Designing a nanobody against a Dabb family protein

A largely helical protein surface that mixes hydrophobic side chains with polar and charged ones poses a problem of fit. A binder must cover the nonpolar patches without crowding them, and without cutting polar groups off from water unless it offers them another partner. Here the surface belongs to a Dabb family protein from Cytophagales, and the binder is a nanobody (VHH).

Target sequence: MKSRRKFLNRLILALPLSYLPFVGTAQLKAKSRMIHQVFFWLNDDTSFEEFKAATKKLGSIGSVKEFKMGTPAPTEARDVVDSSYDLALNMVFDSLEDQNAYQVDPIHLKFIEQHADKWKEVKVYDFVLE

Starting nanobody: EVQLVESGGGLVQTGGSLRLSCTASGSISDASYMGWYRQVPGTQYELVAGIISEDTILYEDSVKGRFTISRDNAKNTLYLQMNSLKPEDTGMYYCAGIINSGNRASWGQGTQVTVSS

Modelled complex:
Amino acid sequence: MKSRRKFLNRLILALPLSYLPFVGTAQLKAKSRMIHQVFFWLNDDTSFEEFKAATKKLGSIGSVKEFKMGTPAPTEARDVVDSSYDLALNMVFDSLEDQNAYQVDPIHLKFIEQHADKWKEVKVYDFVLE
Amino acid sequence: EVQLVESGGGLVQTGGSLRLSCTASGSISDASYMGWYRQVPGTQYELVAGIISEDTILYEDSVKGRFTISRDNAKNTLYLQMNSLKPEDTGMYYCAGIINSGNRASWGQGTQVTVSS
């Protein structure tokens, strides 16, 4: 993805950071490896295997460093464990720039166009690695 | 459901200019993303330029400094000004966006750009 670094730098520089304590600027300068986790709840009439196969293609997007798919693990039921989703994705990006490049990648937009009506709920958790 | 219609393509000589327009059938003011993509038949789609937010614009490296993306929310229109065109810019140009709070992607039908040497 040829424009990733410029995108991130423009975004960071556009924030009004001059009003923040100095400690905050360290988080805006460094590339931070991040995890993009996605959890799908599919419609009852969606073929799980077809949806899984279509979703797997997202892993071919060049800015995705690692791509894993999974289903709820058969661990003991506990109140803090949400096992109600159908399919989970775990994607690793080397930077916020690479995540933004993923978001605008034509493979990703085609996936949304073709498949967004197949889930009843989706949740996304984006977090930086410490 | 928002429909996107591209216009402004055509045949132009190397070094020439074109301005593409993408008119939406509804409001684009709450779009989380809009952009231009191109494809030569039989190849993968390539991002040309995108607006993720009013402050965040991406350009593919080969068009940087030559192409300018812009958006007019009052006219529900996305533009691509293409200057200093080269034969390798030839392709079908598509407008696309994630307009409905991230849950729907819309693609136009495309407009042909052909740059002759």
């Amino acid at each position: 993805m040829k424009s990733r670094r410029k995108f991130l730098n423009r975004l960071i520089l556009a924030l009004p950071l001059s009003y923040l304590p100095f400690v905050g600027t360290a988080q805006l300068k460094a590339k931070s490896r991040m995890i993009h986790q996605v959890f799908f709840w599919l419609n009852d009439d969606t073929s799980f295997e077809e949806f899984k196969a279509a979703t797997k293609k997202l892993g071919s997007i060049g800015s995705v460093k690692e791509f894993k798919m999974g289903t709820p693990a058969p661990t003991e039921a506990r109140d803090v464990v949400d096992s109600s989703y159908d399919l989970a994705l775990n994607m690793v990006f080397d930077s916020l720039e690479d995540q933004n490049a993923y978001q605008v990648d034509p493979i990703h937009l085609k996936f949304i166009e073709q498949h967004a009506d197949k889930w009843k709920e989706v949740k996304v958790y984006d977090f930086v690695l410490e | 459901e928002v429909q996107l219609v591209e216009s402004g393509g055509g045949l132009v000589q190397t070094g020439g200019s074109l301005r593409l327009s993408c008119t939406a059938s509804g409001s684009i003011s709450d779009a989380s993303y809009m952009g231009w993509y191109r494809q030569v038949p039989g190849t993968q789609y390539e991002l040309v330029a995108g607006i993720i937010s009013e402050d965040t614009i991406l350009y593919e490296d080969s068009v940087k400094g030559r192409f300018t993306i812009s958006r007019d929310n009052a006219k529900n229109t996305l533009y691509l000004q293409m200057n200093s065109l080269k034969p390798e810019d030839t392709g079908m140009y598509y407008c696309a966006g994630i307009i409905n709070s991230g849950n729907r992607a819309s693609w136009g039908q495309g407009t042909q750009v052909t740059v002759s040497s």

All structures and binding outcomes below are computed predictions, and none has been measured in an assay. Numbering runs sequentially along each chain, not by an antibody scheme. Every change is to the binder and is made on the running best, initially the starting nanobody.

At the outset, binder framework residues Y37, Y45, L47 and W107 lie against the target between V104 and K110, with Y37 hydrogen-bonded to the backbone of V104. The binder's three CDR loops extend the contact toward target N100 on one side and I112 and E113 on the other.

Round 1. Y59G replaces a CDR2 tyrosine with no steady target contact, and A96D a CDR3 alanine that grazes target L109. The variant is predicted to be a much weaker binder than the running best. The model cannot place it with confidence. A carboxylate beside leucine may be costly to bury, and glycine may loosen the binder's fold, but the two effects cannot be separated.

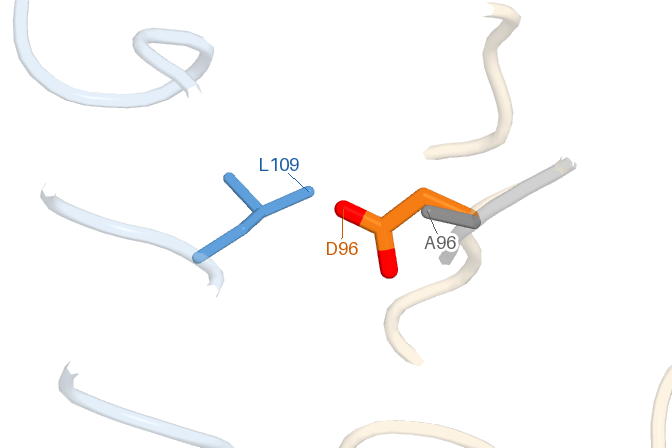
A96D on the earlier design's pose beside target L109, with the old side chain gray, the new one orange and target residues blue. Only one of the repeated predictions is pictured each time, with dashes for its possible hydrogen bonds; the text goes by what most predictions agree on, which may be fewer bonds.

Round 2. Y33D alters a CDR1 ring resting on target V104 and L109, while N103S alters a CDR3 residue that brushes target I112 and A116. Predicted binding is greatly diminished. No reliable pose emerges. A charge facing two hydrophobic side chains is the likelier cause, though the serine may contribute.

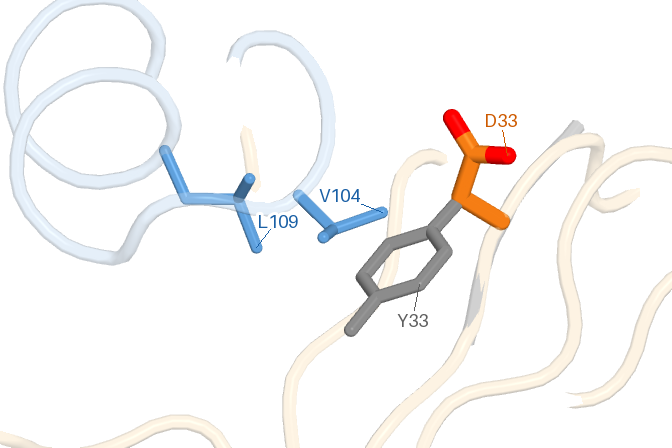
Y33D laid onto the earlier design's pose, with target V104 and L109.

Round 3. D55G removes a CDR2 aspartate that makes no lasting contact with the target. Per the model, binding moves neither up nor down. The glycine makes no lasting contact either, suggesting that this side chain matters little to the interface. The starting nanobody remains the running best.

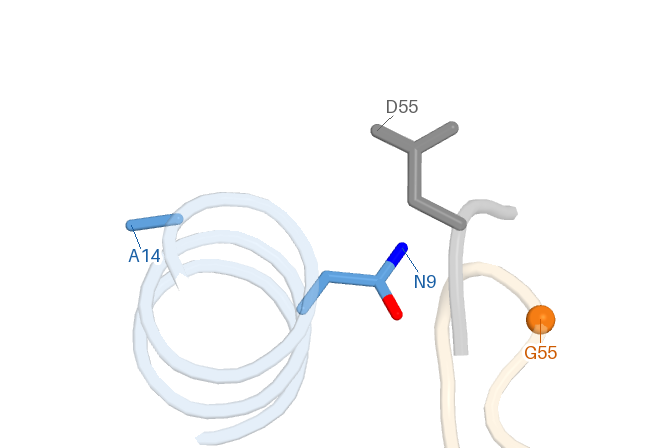
D55G, with target N9 and A14.

Round 4. Two changes fall in CDR2: I52F, where isoleucine lies against target N100 and V104, and T56L, where threonine has no steady partner. The variant is predicted to bind about as well as the running best. The pose shifts, F52 adds target Q103 to its contacts, and L56 grazes target N100. A wider contact evidently need not be a more favorable one, and neither change is kept.

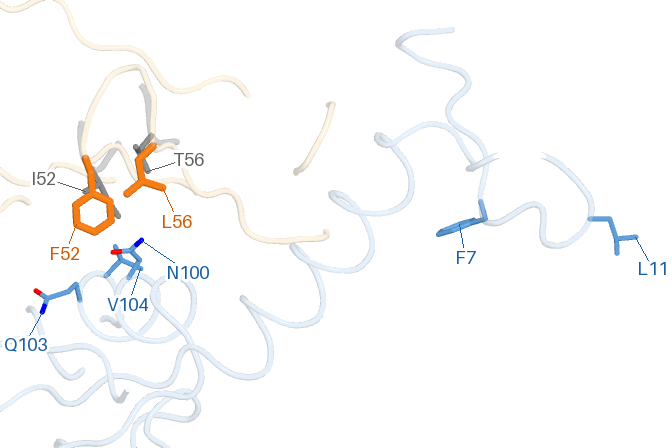
I52F and T56L, with target F7, L11, N100, Q103 and V104.

Round 5. A96W places the largest side chain where the CDR3 alanine only skims target L109. Modelled binding is sharply diminished. The variant has no convincing pose. Since this change is made alone, the loss belongs to it. The position probably has little room, which would also fit the aspartate of round 1.

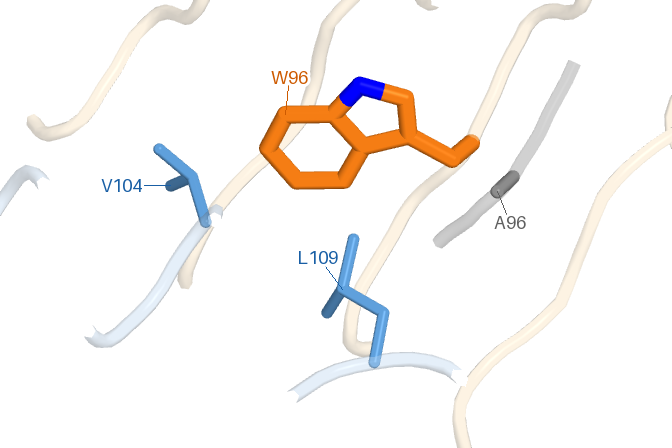
A96W, with target V104 and L109.

Round 6. Y33D again replaces the ring covering target V104 and L109, now together with Y59H at a CDR2 position lacking steady contact. Per the model, binding moves steeply downward. The complex cannot be placed reliably. Two large losses now share D33, which suggests that a charge suits this nonpolar patch poorly, although both Y59 replacements also occur in losing pairs.

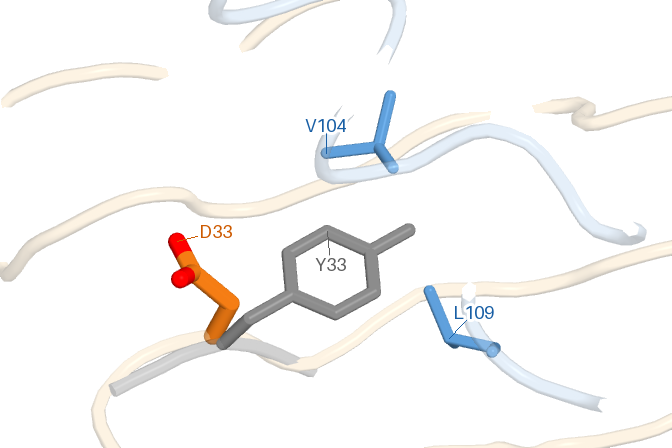
Y33D on the earlier design's pose, beside target V104 and L109.

Round 7. L58W enlarges a CDR2 residue that lightly touches target V104, and A105L enlarges a CDR3 residue sitting against target I112 and E113. The variant is predicted to be a far weaker binder than the running best. No dependable pose is found. Both new side chains are hydrophobic, so crowding is a plausible explanation, at either position or both.

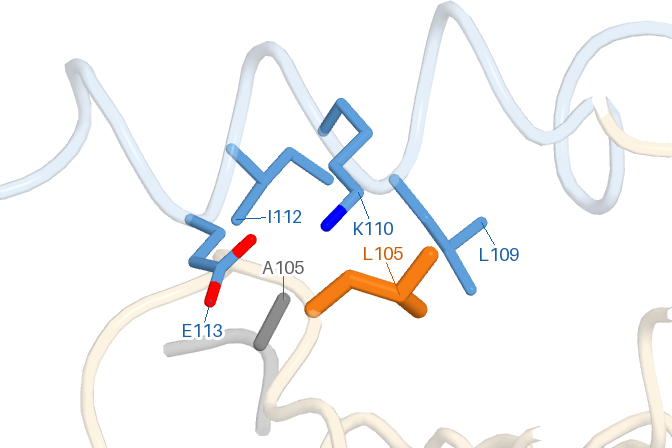
A105L laid onto the earlier design's pose, with target L109, K110, I112 and E113.

Round 8. I52F, at the contact with target N100 and V104, is paired with R104K, where a CDR3 arginine brushes target D117. Predicted binding is essentially preserved. In a shifted pose, F52 meets the same residues as the isoleucine, and binder K104 grazes target I112. Trading one slight contact for another appears to matter little, and the pair is set aside.

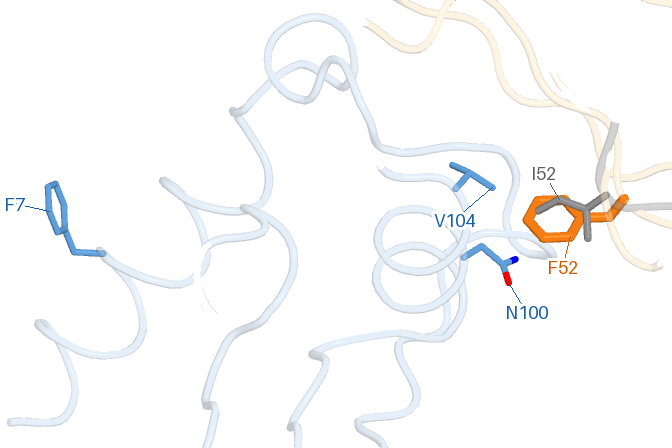
I52F, with target F7, N100 and V104.

Round 9. I57H changes a CDR2 residue with no steady contact, and N103D changes the asparagine that skims target I112 and A116. Per the model, binding stays about level. The pose shifts, H57 finds no lasting partner, and binder D103 forms a salt bridge with target R10. An exposed ion pair often barely repays the water it displaces, which may apply here. Neither change is carried forward.

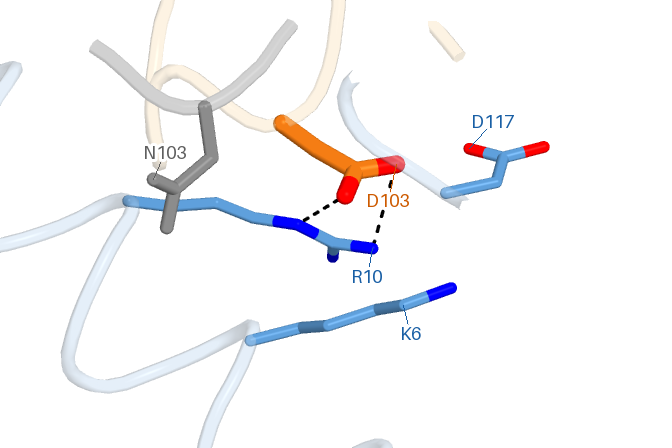
N103D, with the old binder laid onto the new pose and target K6, R10 and D117 drawn.

Round 10. I52F, facing target N100 and V104, comes with E54N, which removes a CDR2 charge that has no steady target partner. The variant is predicted to be a stronger binder and becomes the running best. The pose shifts, but F52 touches the same residues and N54 has no lasting contact, so the contacts do not explain the gain. I52F brought no gain with its partners in rounds 4 and 8, so N54 or the combination may be responsible.

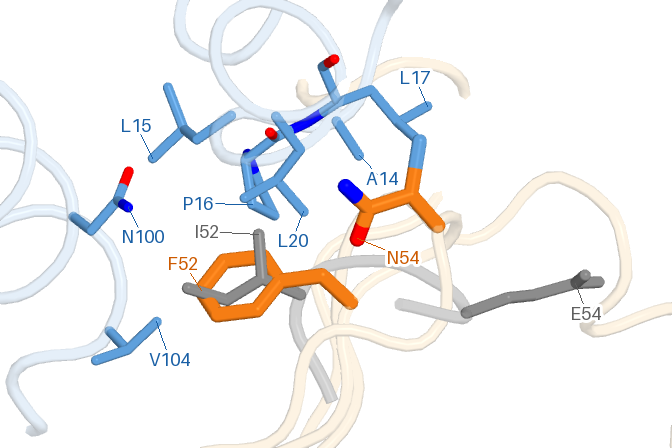
I52F and E54N, with the old binder on the new pose and target A14, L15, P16, L17, L20, N100 and V104 drawn.

Round 11. A105R puts a long, positive side chain in place of the CDR3 alanine, which now rests on target I112. Computed binding is severely diminished. The model settles on no trustworthy pose, despite the nearby negative charge of target E113. Taken with the leucine of round 7, this suggests that the binder lies too close to the helix here for a large side chain.

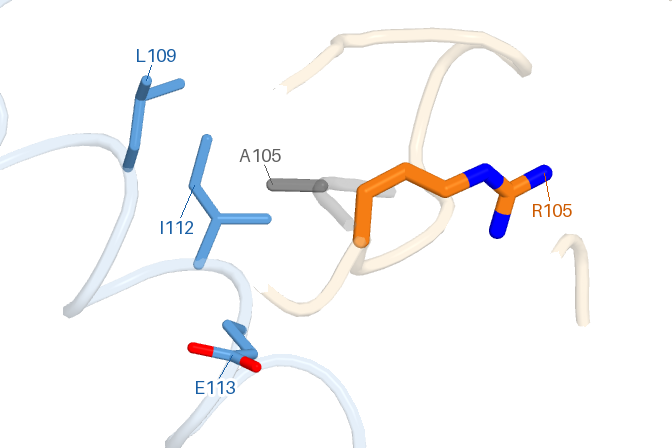
A105R on the earlier design's pose, with target L109, I112 and E113.

Round 12. A31F changes a CDR1 alanine without steady contact, and N103Y changes the CDR3 asparagine that only brushes target I112 and A116. Per the model, binding moves upward, and both changes enter the running best. Binder Y103 lies against target H108, I112, W119 and V122 and hydrogen-bonds to H108. As the pose shifts, binder L58 gains target V104 and I98 gains I112, while W107 leaves P106. Tyrosine probably reaches a hydrophobic patch that the short serine, aspartate and asparagine cannot fill. F31 makes no steady contact, but its contribution is not tested separately.

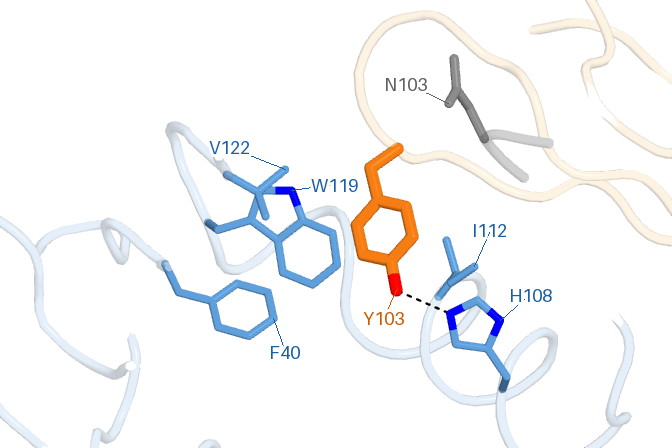
N103Y, with target F40, H108, I112, W119 and V122.

Round 13. Y33V shrinks the CDR1 residue that covers target V104 and L109. The variant is predicted to be a stronger binder and becomes the running best. V33 retains only target V104, but the pose shifts so that binder F52 reaches target Q103 and binder L58 moves from V104 to A101. The smaller side chain may let CDR2 settle more comfortably, and unlike aspartate it keeps this contact nonpolar.

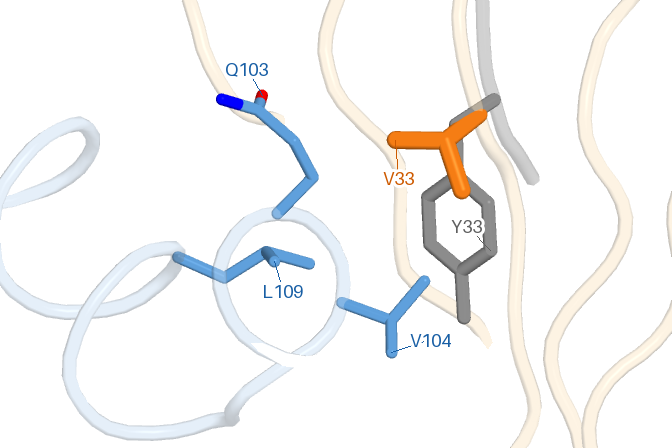
Y33V, with target Q103, V104 and L109.

Round 14. In CDR2, G50Y replaces a glycine that grazes target V104, and F52M replaces the ring spanning target N100, Q103 and V104. Predicted binding is diminished. Y50 now presses on V104, and M52 keeps only N100. Binder I98 gains target Q103 and binder Y103 gains F40, but binder L58, R104 and A105 lose target A101, A116 and E113, respectively. The added ring may displace the binder, or methionine may cover the helix less well. Both changes are dropped.

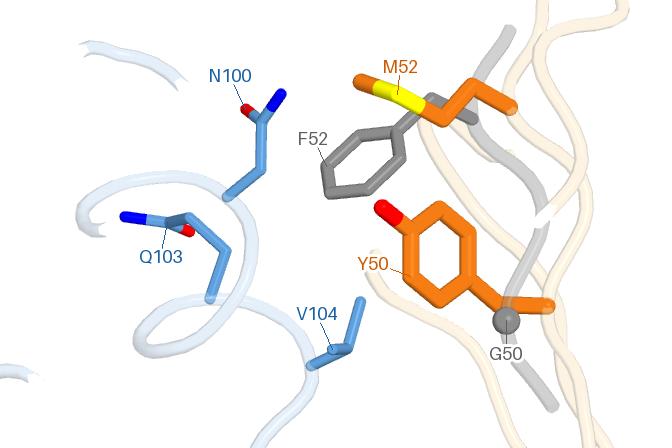
F52M and G50Y, with target N100, Q103 and V104.

Round 15. F52W enlarges the ring on target N100, Q103 and V104, while A105K lengthens the residue against target I112 and E113. Per the model, binding moves far downward. Locally both look attractive: W52 keeps its contacts and hydrogen-bonds to target Q103, while K105 reaches target L109 and forms a salt bridge with E113. However, binder Y45 loses target K110, and W107 loses K110 and E113. Lysine may be prying the framework away, consistent with the other enlargements at binder position 105, although W52 cannot be excluded.

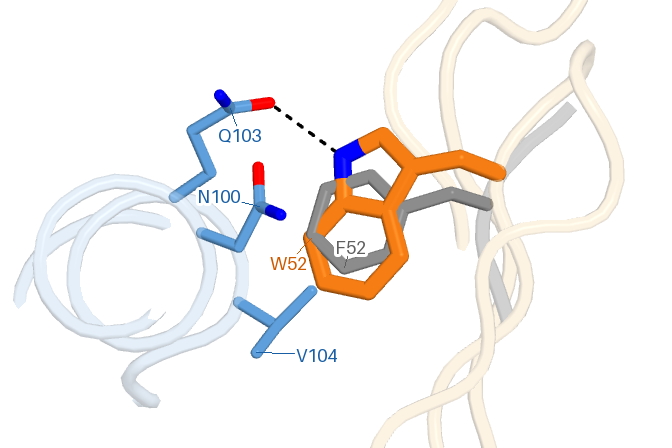
F52W, with target N100, Q103 and V104.

Round 16. In CDR3, I98K replaces an isoleucine lying on target L109 and I112, and R104W an arginine lying on target A116. The variant is predicted to be a weaker binder than the running best. K98 keeps I112 and hydrogen-bonds to target Q103 but gives up L109, while W104 covers target A116 and D117. Binder W107 regains target P106, and L58 loses A101. Trading hydrophobic packing for a charge is a plausible cost, though the tryptophan may share the blame.

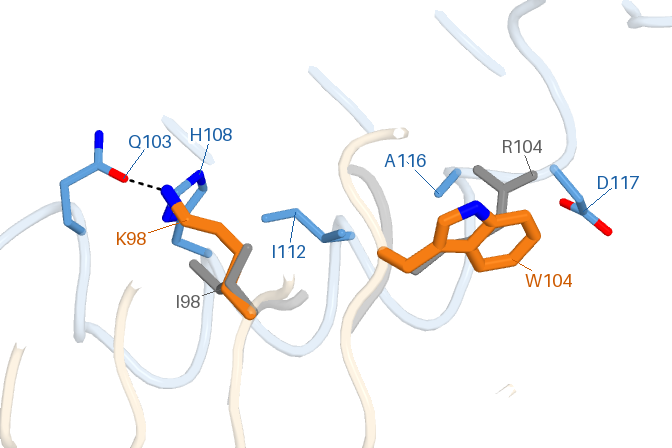
I98K and R104W, with the old binder on the new pose and target Q103, H108, I112, A116 and D117 drawn.

Round 17. V33P changes the CDR1 valine on target V104, and S101K a CDR3 serine with no steady contact. Modelled binding is about preserved. P33 touches target Q103 as well as V104, and K101 finds no lasting partner. Proline, also compact and nonpolar, seems able to stand in for valine. The pair is not carried forward.

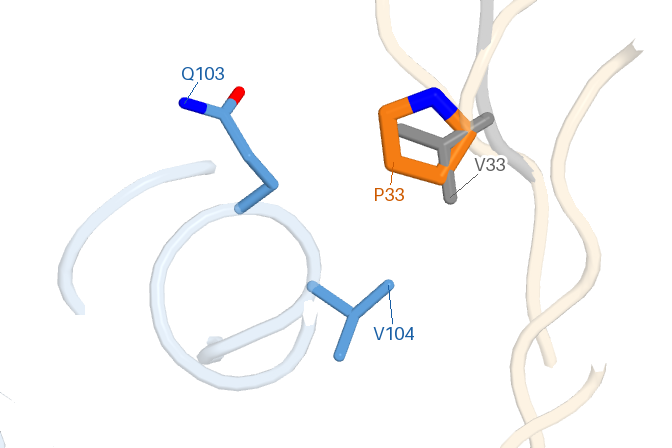
V33P, with target Q103 and V104.

The best design overall is that of round 13, carrying A31F, Y33V, I52F, E54N and N103Y. Its interface is modelled with confidence, and it is predicted to bind far better than the starting nanobody.

Final sequence: EVQLVESGGGLVQTGGSLRLSCTASGSISDFSVMGWYRQVPGTQYELVAGIFSNDTILYEDSVKGRFTISRDNAKNTLYLQMNSLKPEDTGMYYCAGIINSGYRASWGQGTQVTVSS

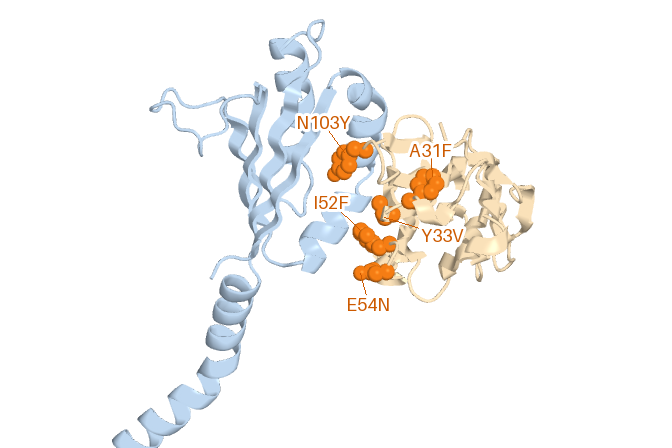
The whole final complex, with the target pale blue, the binder pale orange and side chains that differ from the start as orange spheres.

For this target, the predictions favor close, mostly nonpolar packing along V104, P106, L109 and I112. Binder framework residues Y37, Y45, L47 and W107 supply the base, with Y37 hydrogen-bonded to the backbone of target V104, although none of them is varied here. Around that base, the favored design has a compact nonpolar residue at binder position 33, phenylalanine at 52 and leucine at 58 against the target's N100 to V104 stretch, and isoleucine at 98 over target L109 and I112. Tyrosine at binder position 103 reaches target I112, W119 and V122.

The predictions also favor keeping alanine at binder positions 96 and 105, the clearest warnings against bulk. With less certainty, they argue against charges at 33 and 98 and against large rings at 50 and 58. A new salt bridge or hydrogen bond is not enough to improve predicted binding, particularly when the surrounding packing is lost.